Shaping a minibinder against a DUF1883 protein

The surface our binder covered belonged to a DUF1883 domain-containing protein from Budvicia aquatica. It ran from a short helix, across strands bearing hydrophobic side chains, to loops with a mix of acidic, polar and aromatic residues.

Here is the target's sequence: MTHLHKRIHLYKGDNVEVSCTHECTVLLVDDVNYGRYRKDLKFNHVGGGGFFKELPVTLITPRDGQWNVVLFLSDIHRSSGHNESITVTPAGTPTPT

And here is the starting minibinder, 88 residues long: MTQKEALEIIRGLPPDWAPKNDVERIRVYKAQLIAAKSPEGREALKKRYAMLKKLIGEGGSGPEFQKLSLKKQIELNPEETNIRHLLQ

This is the structural model for those sequences.
Amino acid sequence: MTHLHKRIHLYKGDNVEVSCTHECTVLLVDDVNYGRYRKDLKFNHVGGGGFFKELPVTLITPRDGQWNVVLFLSDIHRSSGHNESITVTPAGTPTPT
Amino acid sequence: MTQKEALEIIRGLPPDWAPKNDVERIRVYKAQLIAAKSPEGREALKKRYAMLKKLIGEGGSGPEFQKLSLKKQIELNPEETNIRHLLQ
Repeated sequence: MTHLHKRIHLYKGDNVEVSCTHECTVLLVDDVNYGRYRKDLKFNHVGGGGFFKELPVTLITPRDGQWNVVLFLSDIHRSSGHNESITVTPAGTPTPT
Repeated sequence: MTQKEALEIIRGLPPDWAPKNDVERIRVYKAQLIAAKSPEGREALKKRYAMLKKLIGEGGSGPEFQKLSLKKQIELNPEETNIRHLLQ
């Protein structure tokens, strides 16, 4: 089911911008909950994840640690052209205007 | 897989059905691809799509949808997307 999975060391407040050509589910989960997901167990996610009809979206890292950004792309979009990217902006970094 | 088999699969899905694994997910998706090629199959897909839209609600706000496990919620959105595009 997972279309994209990237494990990243993040710090509290880091902005995780996720871009994708198509509508998709975007989640931010810690290692424990990613393991639960993989085992078909109940799991939790944080950072405002969910299903998004419009990308990009930004997730906020709630605490320091190893995090997993996961994307779930529908089968019809998997067979068509698509691009995905993940960009991390550290907490306290000024956003250019 | 035949049109008859594809229709039986699609019509038999409960509204909150979620695949147990990738094999089952792909089997259902292939059934949907086959069904989309005939008028009867497209009618079945329209019924399934309407049921999913009602369950999921705008932005996933459906009250029964929100009671489902997170895993089921993650699986239902891609199915709705697949069907919507096949019916276009």

Every structure and every effect on binding was computed with a model, not measured.

At the outset, the binder's fifth helix supplied most of the contacts, while its second helix reached the target's Met1, Asp75 and Ile76. Each variant was made from the best design so far, which I'll call the parent, and mutations always refer to the binder.

We began with R25Q+L70V+E75D. In the parent, Arg25 formed a salt bridge with target Asp75, Leu70 rested against target Phe43 and His45, and Glu75 touched target Met1. Here's the takeaway: predicted binding deteriorated sharply. The model could not place this variant reliably. Losing the salt bridge and shortening two other contacting side chains may all have contributed.

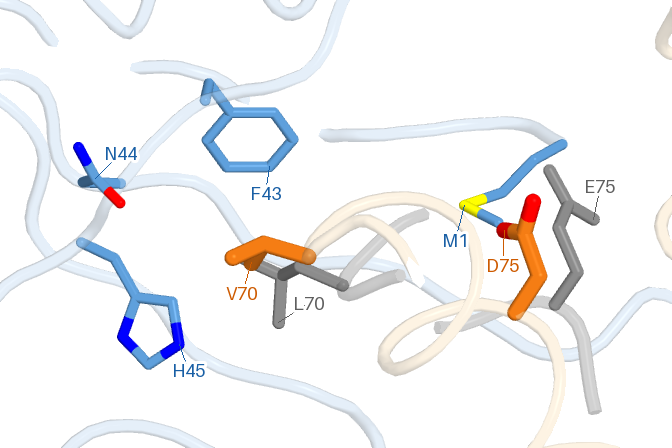
L70V and E75D are shown near target Met1, Phe43 and His45, with old side chains in gray, new ones in orange and target residues in blue. Throughout, dashed lines are the polar contacts of just the one model drawn; the text follows the consensus of the predictions, so the two can differ.

Next came H85Y. The binder's His85 lay against Ile76 and His77 in the target's short helix, and hydrogen-bonded to the latter. Variant versus parent, the predicted advantage went to the variant, and H85Y was carried forward. Tyrosine kept both packing partners and formed a hydrogen bond to target Glu23. Its larger ring and longer reach may have suited this edge of the site, at least in this parent.

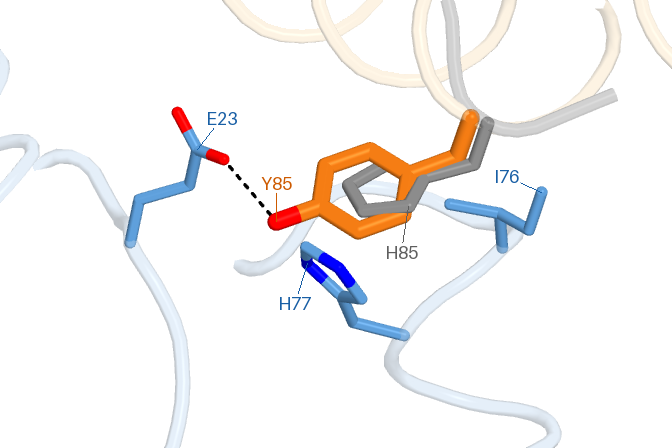
H85Y is shown with target Glu23, Ile76 and His77.

E75H replaced the binder glutamate that touched target Met1. With this mutation, the binder was expected to bind more readily, and it became the parent. Histidine still touched Met1, and a hydrogen bond from the binder's Pro78 backbone to target Ser74 disappeared, so the contacts offered no clear explanation.

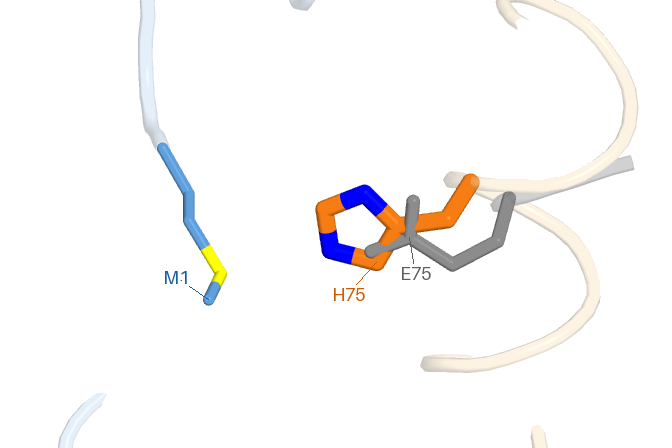
E75H is shown beside target Met1.

T81I changed a binder threonine that, by now, hydrogen-bonded to target Glu23 as well as touching it and Ser74. Against the parent, the mutation was predicted to leave a much poorer binder. No dependable bound arrangement emerged. Isoleucine has no hydroxyl, and this particular parent may have relied on that hydrogen bond.

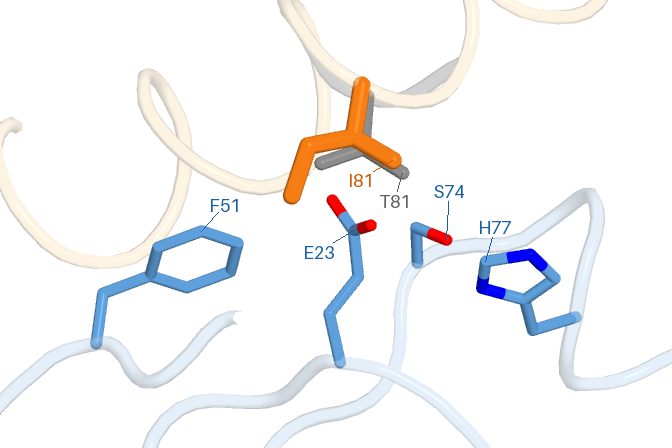
T81I, superimposed on the parent's pose, is shown with target Glu23, Phe51, Ser74 and His77.

Then came P78M, at a proline in the binder's fifth helix that sat against target Ser74. For this variant, computed binding improved, and the mutation was kept. Methionine preserved the contact and added a backbone hydrogen bond to Ser74. Proline lacks an amide hydrogen and constrains a helix, so replacing it plausibly let the backbone meet this target loop more comfortably.

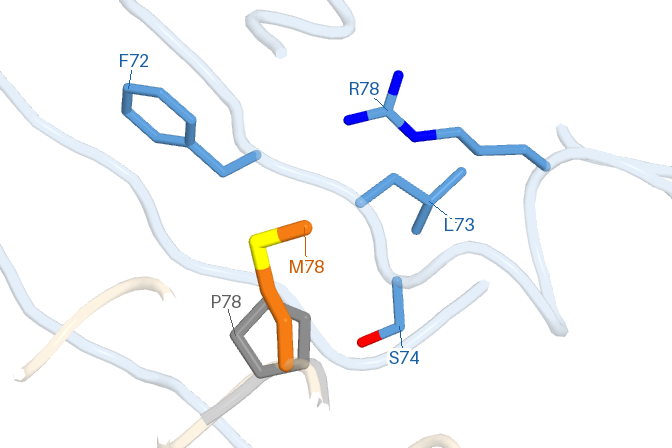
P78M is shown with target Phe72, Leu73, Ser74 and Arg78.

In H75V+T81R+Y85H, the outgoing histidine touched target Met1, while the threonine and tyrosine both hydrogen-bonded to target Glu23. Modeling suggested that the binder lost a great deal of affinity. Yet valine still touched Met1, and arginine made a salt bridge to Glu23 and hydrogen bonds to the target's Thr25 and Cys24 backbone. Binder His85 retained only target Ile76. These contacts didn't explain so large a loss, though in general new polar bonds must repay the cost of displacing water.

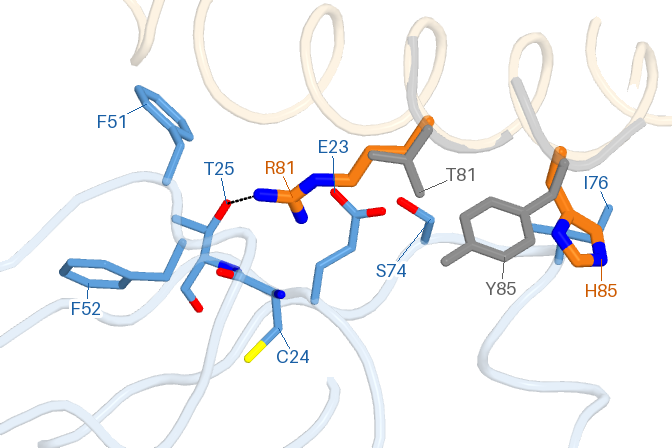
T81R and Y85H are shown with target Glu23, Cys24, Thr25, Ser74 and Ile76.

L70K+K71E+Y85L altered the binder's leucine on target Phe43 and His45, its lysine paired with target Asp40, and its tyrosine beside the target's short helix. The takeaway here was a steep fall in predicted binding. The model settled on no trustworthy complex. Putting an acid beside Asp40 and a charge against Phe43 were both plausible causes, but neither was tested alone.

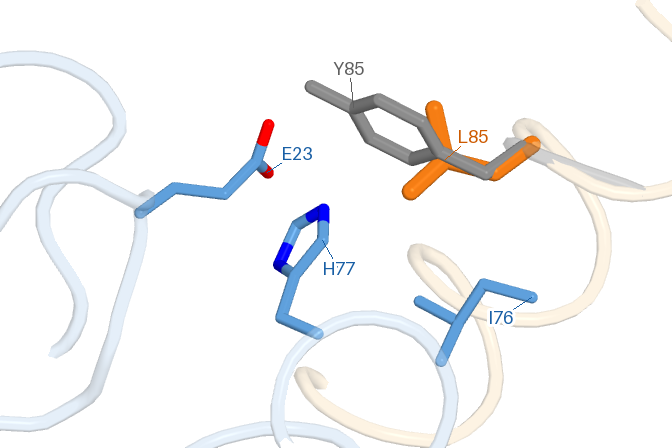
Y85L, superimposed on the parent's pose, is shown with target Glu23, Ile76 and His77.

I74L exchanged the binder isoleucine lying against target Phe72 for its isomer. Head to head, the computed advantage went to the parent. Leucine kept Phe72 and reached target Thr25, and binder Met78 now met Phe72 too. The added contacts didn't account for the decline; perhaps isoleucine's branching fitted the strand surface better.

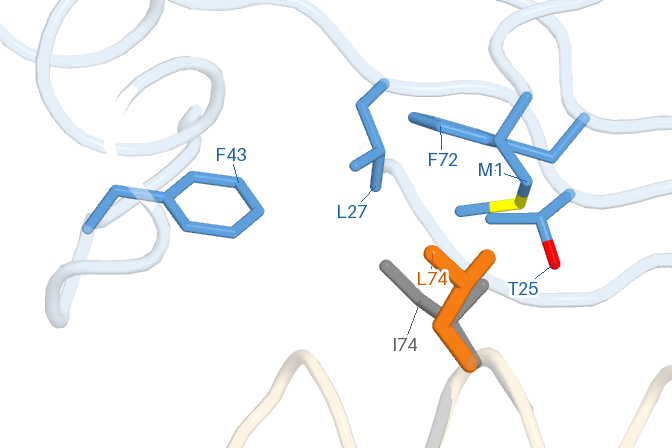
I74L is shown with target Thr25, Leu27, Phe43 and Phe72.

I74H+M78F+L86K changed three hydrophobic binder residues, which touched target Phe72, Ser74 and Ile76, respectively. Carrying these mutations, the binder was expected to bind far less readily. Its position on the target became uncertain. Polar side chains facing Phe72 and Ile76 could have spoiled the hydrophobic packing, and a rigid ring might not have fitted where flexible methionine had.

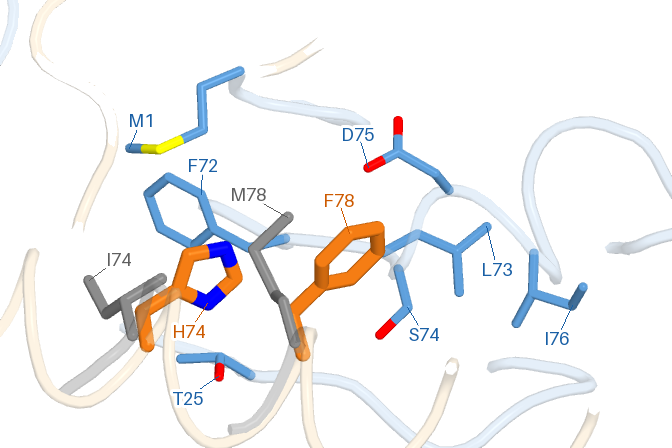
M78F and I74H, superimposed on the parent's pose, are shown with target Phe72, Leu73 and Ser74.

N77G removed the binder side chain resting on target Phe51. Relative to the parent, it was predicted to make a much poorer binder. Glycine held no lasting contact with the target, although binder Met78 picked up target Phe72. The mutation probably left Phe51 less covered, and glycine's flexibility may also have loosened the fifth helix.

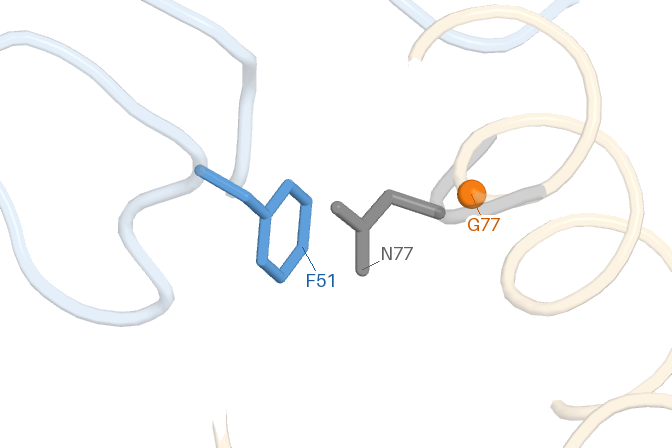
N77G is shown beside target Phe51.

G59D+N77R+T81I combined changes at a binder loop glycine with no stable target contact, the asparagine on target Phe51, and the threonine bonded to target Glu23. For this variant, modeled binding improved, and all three mutations were carried forward. Binder Asp59 made no lasting contact, Arg77 stayed on Phe51, and Ile81 touched target Phe51 along with Glu23 and Ser74. Nearby, the binder gained packing on target Asp40, Thr25 and Phe72, while giving up the His45 contact and the backbone hydrogen bond to Ser74.

Remember that T81I alone had been predicted to do serious harm. This time it had Met78 and Arg77 as neighbors on the binder helix, and shared packing around target Phe51 may have made up for the missing hydroxyl. No single mutation could be given the credit.

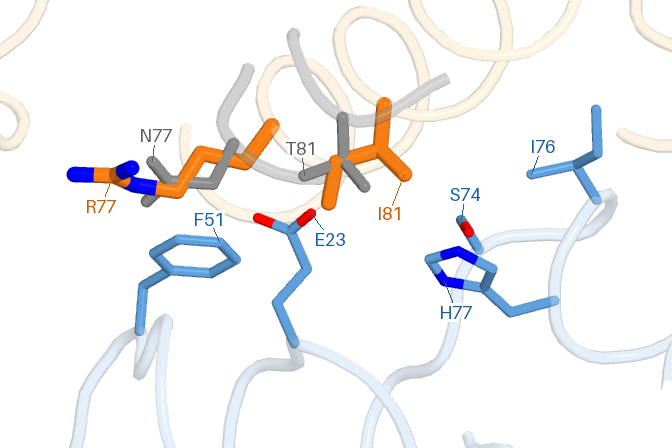
T81I and N77R are shown with target Glu23, Phe51 and Ser74.

N21D changed a binder loop residue that only grazed target Met1. Modeling suggested that the binder retained about the same affinity, and the parent stayed. Aspartate was just as peripheral, which probably explained the tolerance. Binder Tyr85 regained a hydrogen bond to target Glu23 that had lapsed in the parent, without evident benefit.

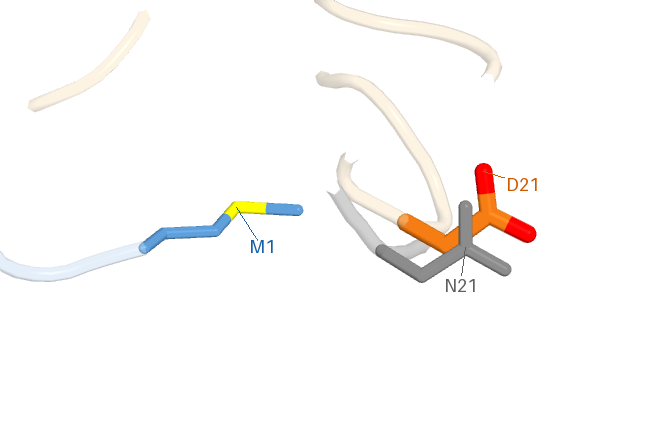
N21D is shown near target Met1.

Y85A removed the binder ring lying on target Ile76 and His77. The takeaway this time: predicted binding held roughly steady, and the parent was kept. Alanine still touched Ile76 but lost His77. Despite its earlier predicted benefit, tyrosine seemed dispensable here, perhaps because the interface around it had changed.

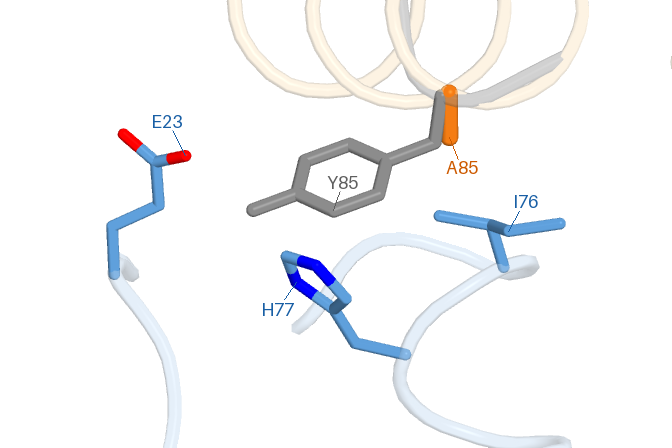
Y85A is shown with target Glu23, Ile76 and His77.

N82Y replaced a binder asparagine that hydrogen-bonded to the backbone of target Asp75 and Ile76 and nestled against the latter. Between variant and parent, the prediction favored the parent by a wide margin. Tyrosine still touched Ile76, but the backbone bonds vanished, and binder Tyr29 and Leu86 both lost hold of that residue. The bulky ring likely disrupted a close fit that the small amide had secured.

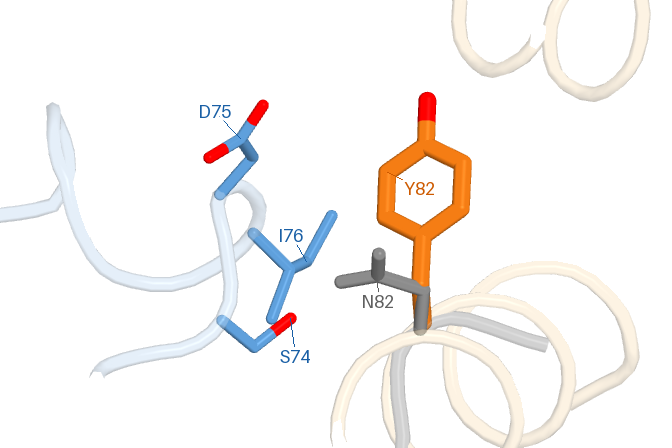
N82Y is shown with target Ser74, Asp75 and Ile76.

Y29E+K71R+R84I involved the binder's tyrosine on target Asp75 and Ile76, and its salt bridges to target Asp40 and Glu23. So altered, the binder was expected to bind much less readily. Its Arg71 kept the Asp40 bridge and bonded to the backbone of target Tyr37. However, its Glu29 put a negative charge beside target Asp75, its Ile84 no longer engaged the target, and its Asn82 lost the bond to Asp75. Charge repulsion and the missing Glu23 bridge were likely contributors.

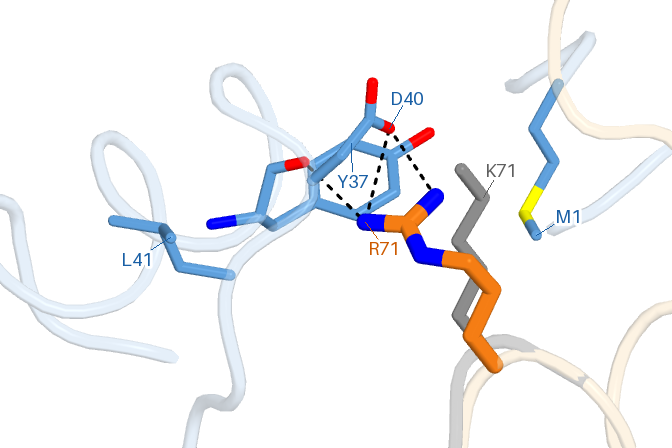
K71R is shown with target Tyr37, Asp40 and Leu41.

H75K+I81L+N82Q changed the binder's histidine on target Met1, its isoleucine on target Glu23, Phe51 and Ser74, and its backbone-binding asparagine. Against the parent, the result was predicted to be a far poorer binder. Lysine kept Met1, glutamine kept the backbone bonds, and leucine lost only Ser74, which glutamine picked up. Such similar contacts left the size of the loss unexplained.

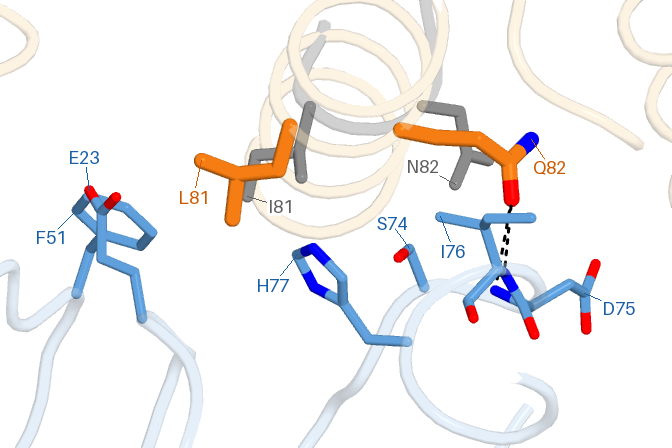
N82Q and I81L are shown with target Glu23, Phe51, Ser74, Asp75 and Ile76.

R25Y+Y29M+R84K replaced the binder arginines paired with target Asp75 and Glu23, and the tyrosine on target Asp75 and Ile76. Modeling suggested a large loss of affinity. Binder Lys84 kept its salt bridge, while Tyr25 touched target Met1 and offered Asp75 a neutral hydrogen bond. Binder Met29 missed Ile76, although Leu33 now reached it, and binder Asn82 lost its bond to that residue's backbone. Together, the mutations may have weakened the grip on the target's short helix.

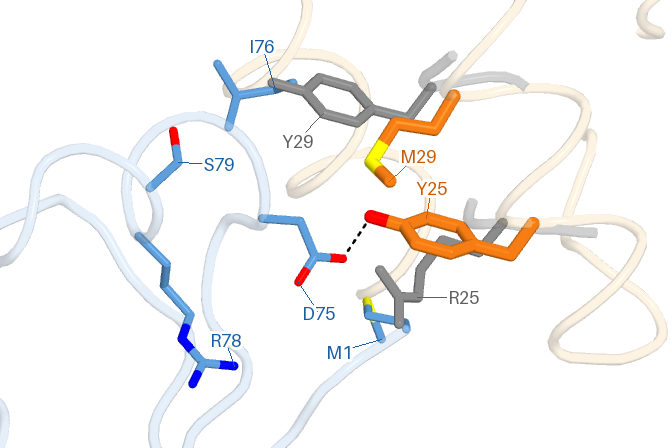
R25Y and Y29M are shown with target Met1, Asp75, Ile76 and Arg78.

The best design overall therefore carried G59D+E75H+N77R+P78M+T81I+H85Y. It was predicted to bind far better than the starting design, with a confidently modeled interface.

Here is its sequence: MTQKEALEIIRGLPPDWAPKNDVERIRVYKAQLIAAKSPEGREALKKRYAMLKKLIGEDGSGPEFQKLSLKKQIHLRMEEINIRYLLQ

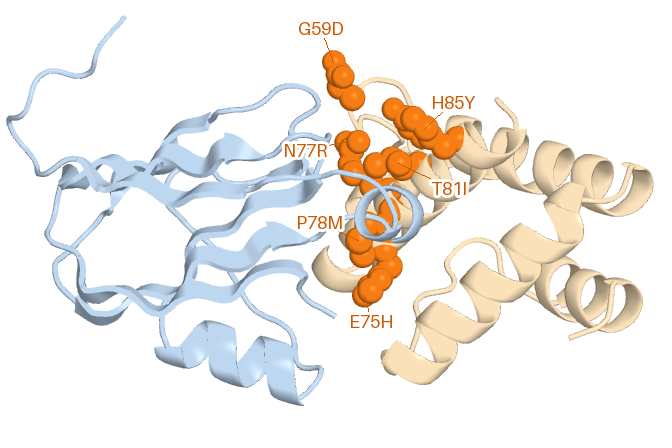
The final complex is shown with the target in pale blue, the binder in pale orange and side chains that differ from the start as orange spheres.

So what did this target want? At its short helix, the predictions favored a compact amide, binder Asn82, bonded to the backbone, with binder Tyr29 and Leu86 around target Ile76. Across the target's Phe51, Phe72 and Ser74, they favored isoleucine at binder position 74, methionine over proline at 78, and arginine at 77 together with isoleucine at 81. Histidine was preferred to glutamate at binder position 75, and binder Leu70 remained on target Phe43. The favored designs also kept positive charges at 25, 71 and 84, facing target Asp75, Asp40 and Glu23, though these positions, like 29, 70 and 86, were only ever changed in combination. Binder positions 21 and, eventually, 85 tolerated a substitution.

The predictions argued against glycine at binder position 77, a bulky ring at 82 and even leucine at 74, and more tentatively against acids facing the target's acids or charges on its hydrophobic patches. They favored isoleucine at 81 only alongside other mutations, so a side chain for this surface was best judged together with its neighbors.